# Tuning a minibinder against ribosomal protein uS15c

The starting design is a helical, 75-residue minibinder set against small ribosomal subunit protein uS15c.

Target sequence: MINNLSISSSLIPDKQRGSVESQVFYLTNRVLRLTQHLQLHGRDYSSQRGLWKILSKRKQLLVYLSKRDKLRYDDLIGQLGIRGLKTR

Starting binder sequence: SDEEEEQRLAAADEADQGDDPASLRQQAERIHRILRRAYDRGFLSKRELKRLARILARIYGPFAREILADLINVQ

The predicted pose of the binder on its target:
Amino acid sequence: MINNLSISSSLIPDKQRGSVESQVFYLTNRVLRLTQHLQLHGRDYSSQRGLWKILSKRKQLLVYLSKRDKLRYDDLIGQLGIRGLKTR
Amino acid sequence: SDEEEEQRLAAADEADQGDDPASLRQQAERIHRILRRAYDRGFLSKRELKRLARILARIYGPFAREILADLINVQ
Repeated sequence: MINNLSISSSLIPDKQRGSVESQVFYLTNRVLRLTQHLQLHGRDYSSQRGLWKILSKRKQLLVYLSKRDKLRYDDLIGQLGIRGLKTR
Repeated sequence: SDEEEEQRLAAADEADQGDDPASLRQQAERIHRILRRAYDRGFLSKRELKRLARILARIYGPFAREILADLINVQ
């Protein structure tokens, strides 16, 4: 059973905008470390599933920020090397 | 949505964990579709995509080479 029926304050803080960027950078570092792990243990399906969950969580934060503060969002995706929700 | 597709991929990977060639090909094709869409929609960097493409080549080798070429050649 999913115990968070609403994506509430645990992952999308309303009152700490720098916290969103920090969570995104943390998740990005996790993506890198899991990717390096999978280079050595390619058929670790538990780690593959973990990677997809982290990517999904990071996407949720990026979508949230894009709707709340476009300027911070644009700055963050530039730092990550991500094209954003729409390309030119 | 992209989140729903990523969750669907995770669920499909869990259900389709066979090591026979057909299962590995299906897994690689599903992963390719998710990664390509995530990149195209702007939720995955080019660097991340290319790193994952190299991993797919190692994991799924003979079953993923054309798929890997697609991911390596994104703009």

Binder helix 2 lays I31 and L35 against target W52, and the following loop rests F43 on target K59, V63 and L85. In helix 3, I55 meets target T35, L38 and Q39. Several acidic binder residues pair with target arginines, including E14 with R49, D19 with R43 and E48 with R58. All structures and outcomes here are computed predictions of the interface, not measurements.

## 1. D to N at position 2

Changing D to N at position 2 decreases the binder's predicted affinity. D2, in helix 1, only grazes target K59. The variant cannot be placed confidently, so contacts don't explain the drop. The start remains the running best.

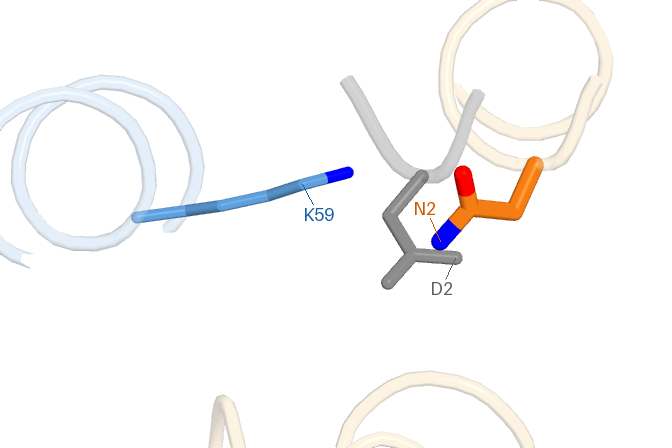
D to N at position 2 near target K59, with the old side chain gray, the new one orange and target residues blue. Throughout, dashed lines are the polar contacts of just the one model drawn; the text counts only contacts that most of the models share.

## 2. E to K at position 48

After E to K at position 48, the binder is predicted to hold on more loosely than the running best. E48, in helix 3, forms a salt bridge with target R58. Reversing its charge probably spoils that pairing, though the new pose is too uncertain to tell. E48 stays.

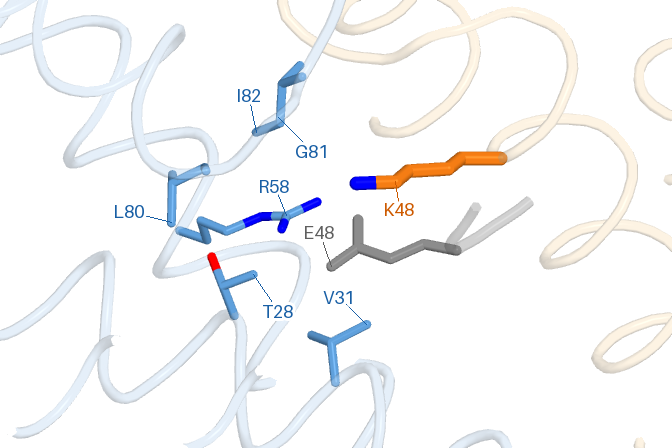
E to K at position 48, with target T28, V31, R58 and I82.

## 3. A to L at position 38

A to L at position 38 makes the modelled binder far stickier, giving a new running best. A38, in helix 2, has no stable contact, whereas leucine brushes target L55 and K59. Binder L52 and L56 also settle onto target T35 and W52, respectively, while some contacts with target R83 and L85 disappear. The larger side chain may help mainly by reseating the binder.

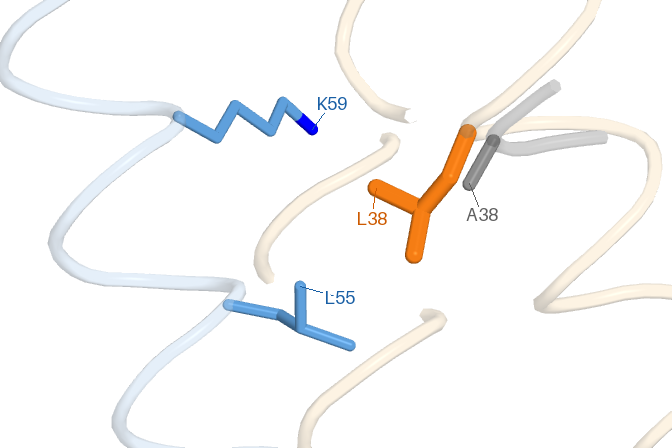
A to L at position 38 beside target L55 and K59.

## 4. R to L at position 41

The R to L edit at position 41 lowers computed affinity and is dropped. R41, in helix 2, has no regular target partner. Leucine skims target G84 and L85, and binder L38 rests more firmly on target L55, neither of which explains the loss.

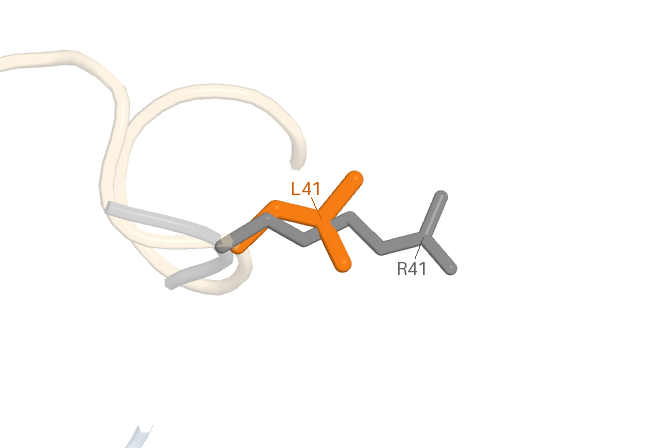
R to L at position 41, with no target residue close enough to draw.

## 5. Q to Y at position 17

With Q to Y at position 17, the binder is expected to hold on about as tightly as the running best. This loop position goes from no stable contact to lying against target Y45, but the aromatic pairing brings no evident benefit. Q17 stays.

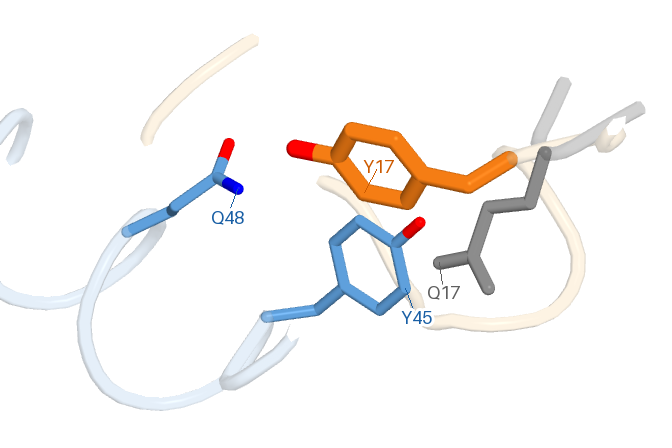
Q to Y at position 17 near target Y45 and Q48.

## 6. F to G at position 43

F to G at position 43 leaves the modelled binder about as sticky, and is not kept. The loop loses its ring's contacts with target K59, L62 and V63 but retains its backbone hydrogen bond to target R58. The ring may be dispensable, or glycine's flexibility may compensate.

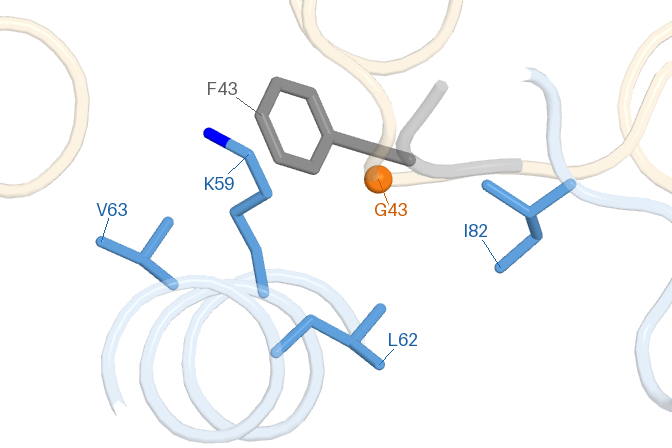
F to G at position 43, with target K59, L62, V63 and I82.

## 7. F to Q at position 43

Changing F to Q at position 43 sharply decreases predicted affinity. Glutamine keeps the backbone bond and touches target K59, but misses L62 and V63, while binder I31 and L56 leave target W52. Since glycine is tolerated, the likely problem is a polar side chain beside a hydrophobic patch, more than the missing ring. F43 stays.

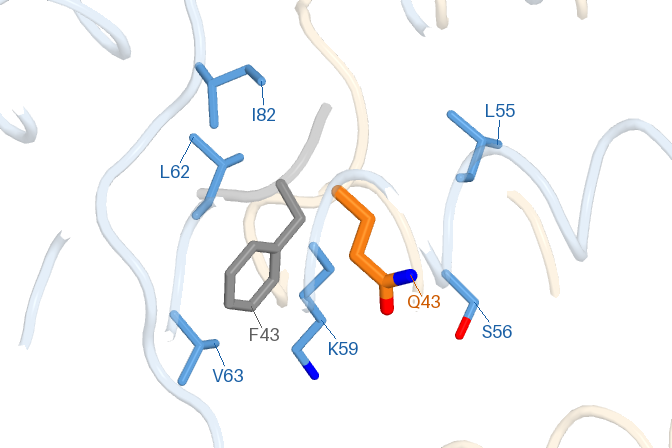
F to Q at position 43, with target L55, K59, L62 and V63.

## 8. E to D at position 48

After E to D at position 48, the predicted hold is far looser than the running best's. The charge is unchanged, yet the salt bridge to target R58 disappears. Aspartate is one carbon shorter, so together with the lysine result this suggests that both charge and reach matter. E48 is retained.

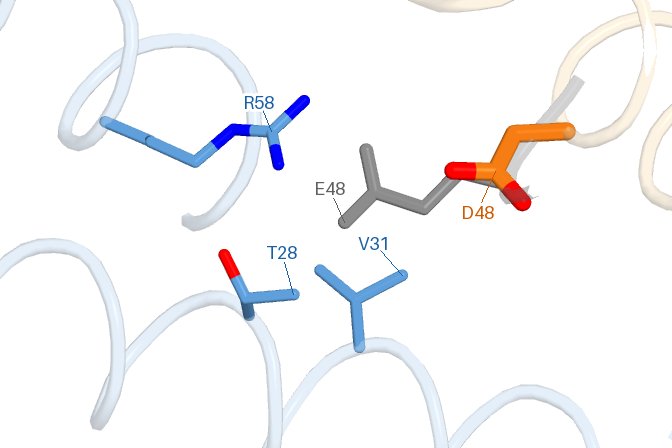
E to D at position 48 near target T28, V31 and R58.

## 9. E to R at position 3

E to R at position 3 leaves predicted stickiness about the same. E3, in helix 1, only brushes target K59, and arginine finds no lasting partner, so little seems to be at stake. The running best stands.

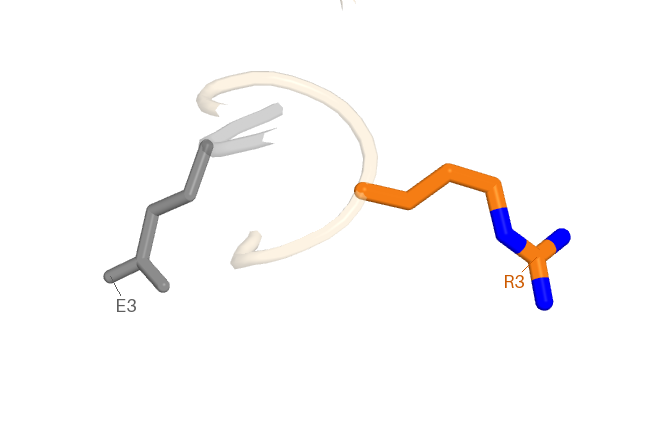
E to R at position 3, with the old binder laid onto the new pose and no target residue within drawing range.

## 10. Q to R at position 27

The Q to R edit at position 27 leaves computed affinity essentially unaltered. Arginine reaches from helix 2 to target Y45, which glutamine does not, but binder L56 loses target W52. These changes may cancel, and Q27 stays.

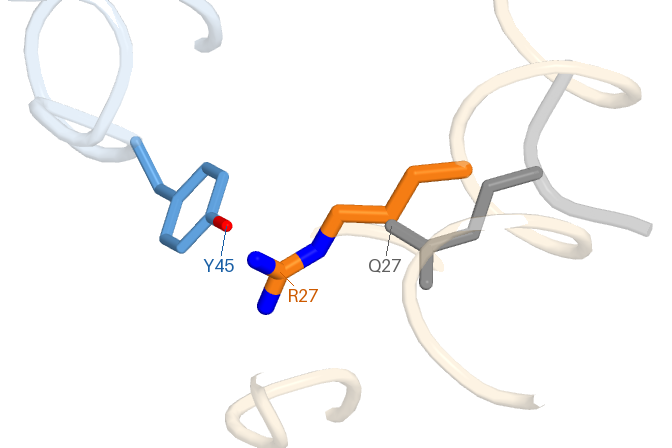
Q to R at position 27 beside target Y45.

## 11. I to R at position 34

After I to R at position 34, the binder is predicted to hold on more tightly, and becomes the running best. Isoleucine, in helix 2, hardly reaches target W52, while arginine lies against it, plausibly as a cation–π pair. Binder Q17 and Q27 also gain hydrogen bonds to target Y45, although binder L56 slips off W52.

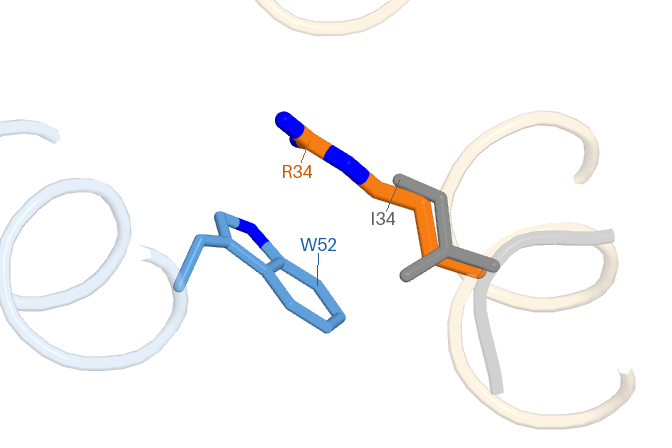
I to R at position 34 beside target W52.

## 12. L to F at position 56

L to F at position 56 renders the modelled binder stickier and is carried forward. L56, in helix 3, has no stable contact at this stage, whereas phenylalanine nestles against target Q48, L51 and W52. The larger ring probably fills space that leucine leaves open. Binder L44 also meets target L55, while some contacts with target Y45 fade.

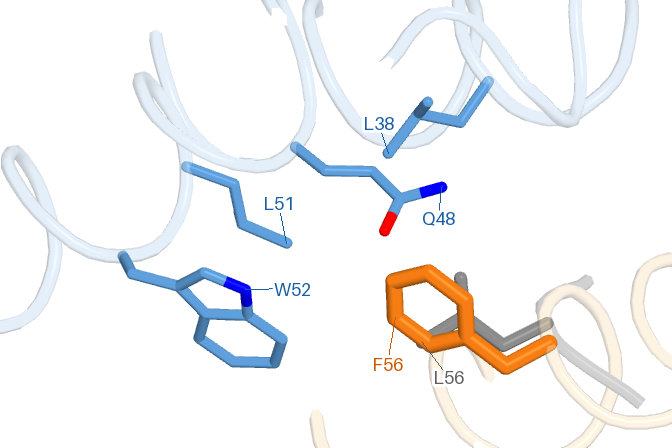
L to F at position 56, with target L38, Q48, L51 and W52.

## 13. D to Y at position 2

Changing D to Y at position 2 has little effect on predicted affinity, so D2 stays. It now forms a salt bridge with target K59. Tyrosine leans on that lysine instead, and binder E3 takes over the bridge, which may explain the even trade.

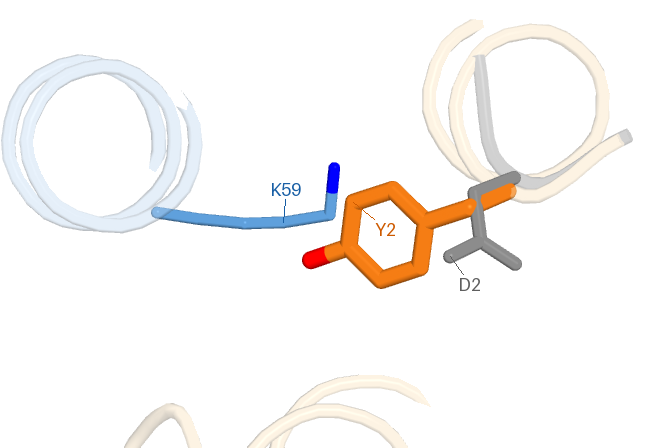
D to Y at position 2 near target K59.

## 14. P to K at position 62

With P to K at position 62, the expected hold is about as tight as before. Neither residue engages the target from this spot in helix 4, and the running best is unchanged.

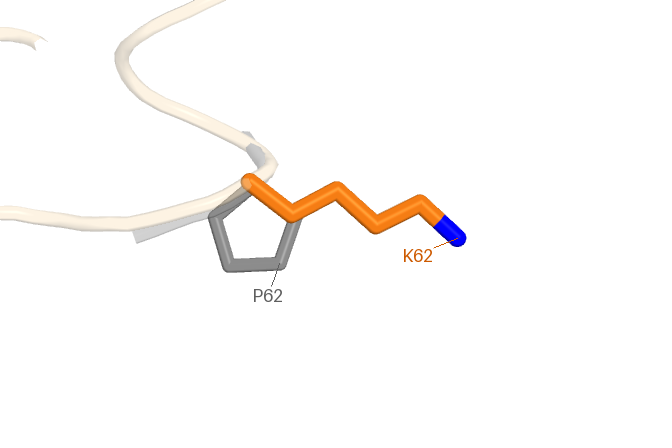
P to K at position 62, with no target residue near enough to show.

## 15. R to L at position 34

R to L at position 34 makes the modelled binder less sticky. Leucine still lies against target W52, and the salt bridge to target K59 passes from binder D2 to E6. As with isoleucine, an aliphatic side chain seems to offer that ring less than arginine's flat, charged tip does. R34 stays.

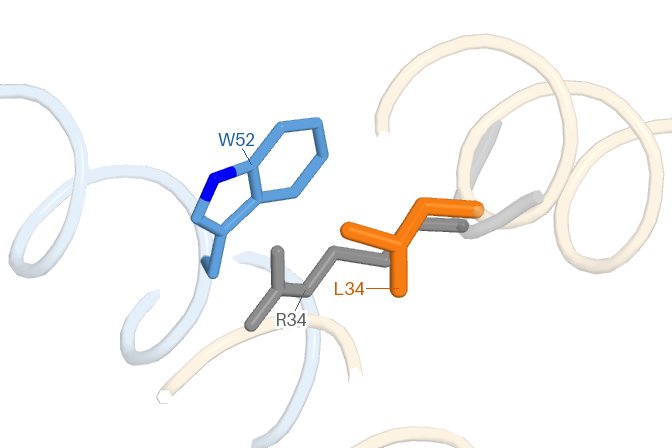
R to L at position 34 beside target W52.

## 16. E to D at position 14

The E to D edit at position 14 does not appreciably alter computed affinity, and is not kept. Either acid reaches from helix 1 to form a salt bridge with target R49, so this pairing tolerates shortening, unlike the one at binder position 48.

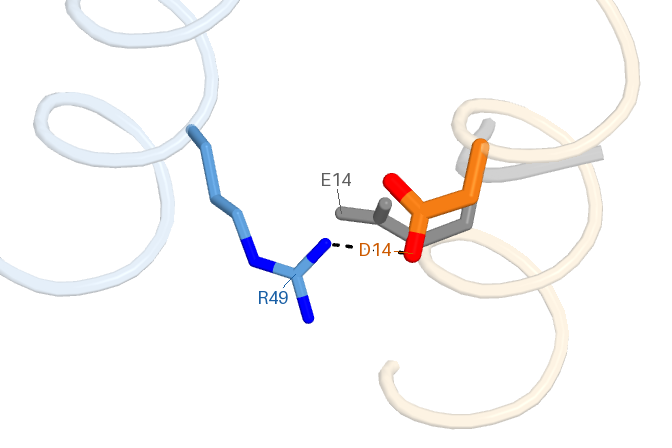
E to D at position 14 near target R49.

## 17. R to W at position 34

After R to W at position 34, the binder is predicted to hold on far more loosely. Tryptophan keeps contact with target W52 and adds L55, but binder L35 and F56 both lose W52. The bulky ring probably crowds them out. R34 is retained.

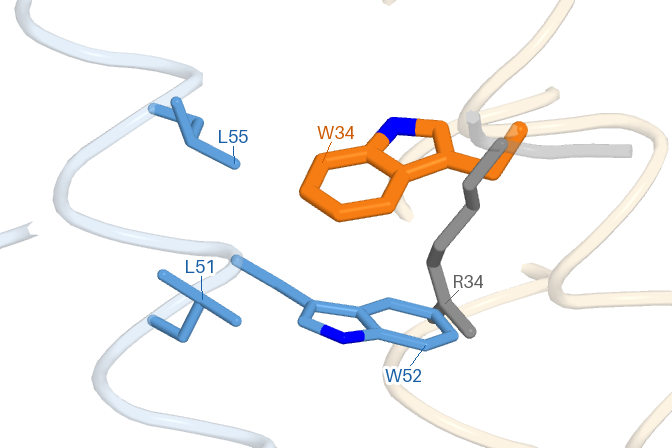
R to W at position 34, with target L51, W52 and L55.

## The best design and what this target wants

Design 12 is the best overall, with far stronger predicted binding than the start. It carries A to L at position 38, I to R at position 34 and L to F at position 56.

Final binder sequence: SDEEEEQRLAAADEADQGDDPASLRQQAERIHRRLRRLYDRGFLSKRELKRLARIFARIYGPFAREILADLINVQ

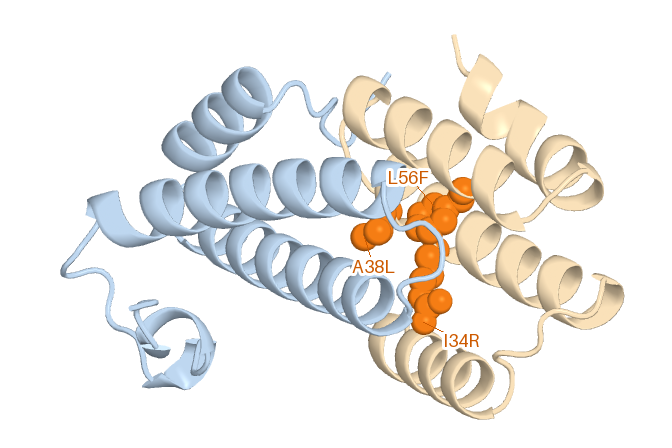
The final complex, with the target pale blue, the binder pale orange and side chains that differ from the start as orange spheres.

The predictions favor surrounding target W52 with hydrophobic binder residues at 31 and 35, arginine at 34 and phenylalanine at 56. They also favor leucine at 38, against target L55, and glutamate at 48, long enough to reach target R58. Binder position 43 bonds to that same arginine through its backbone and accepts phenylalanine or glycine, while either acid serves at 14.

The predictions argue against lysine or aspartate at 48, glutamine at 43, and aliphatic residues or tryptophan at 34. Asparagine at 2 and leucine at 41 also fare worse, for unclear reasons. An added contact does not guarantee a gain, so check what each new side chain does to its neighbours' hold on the target.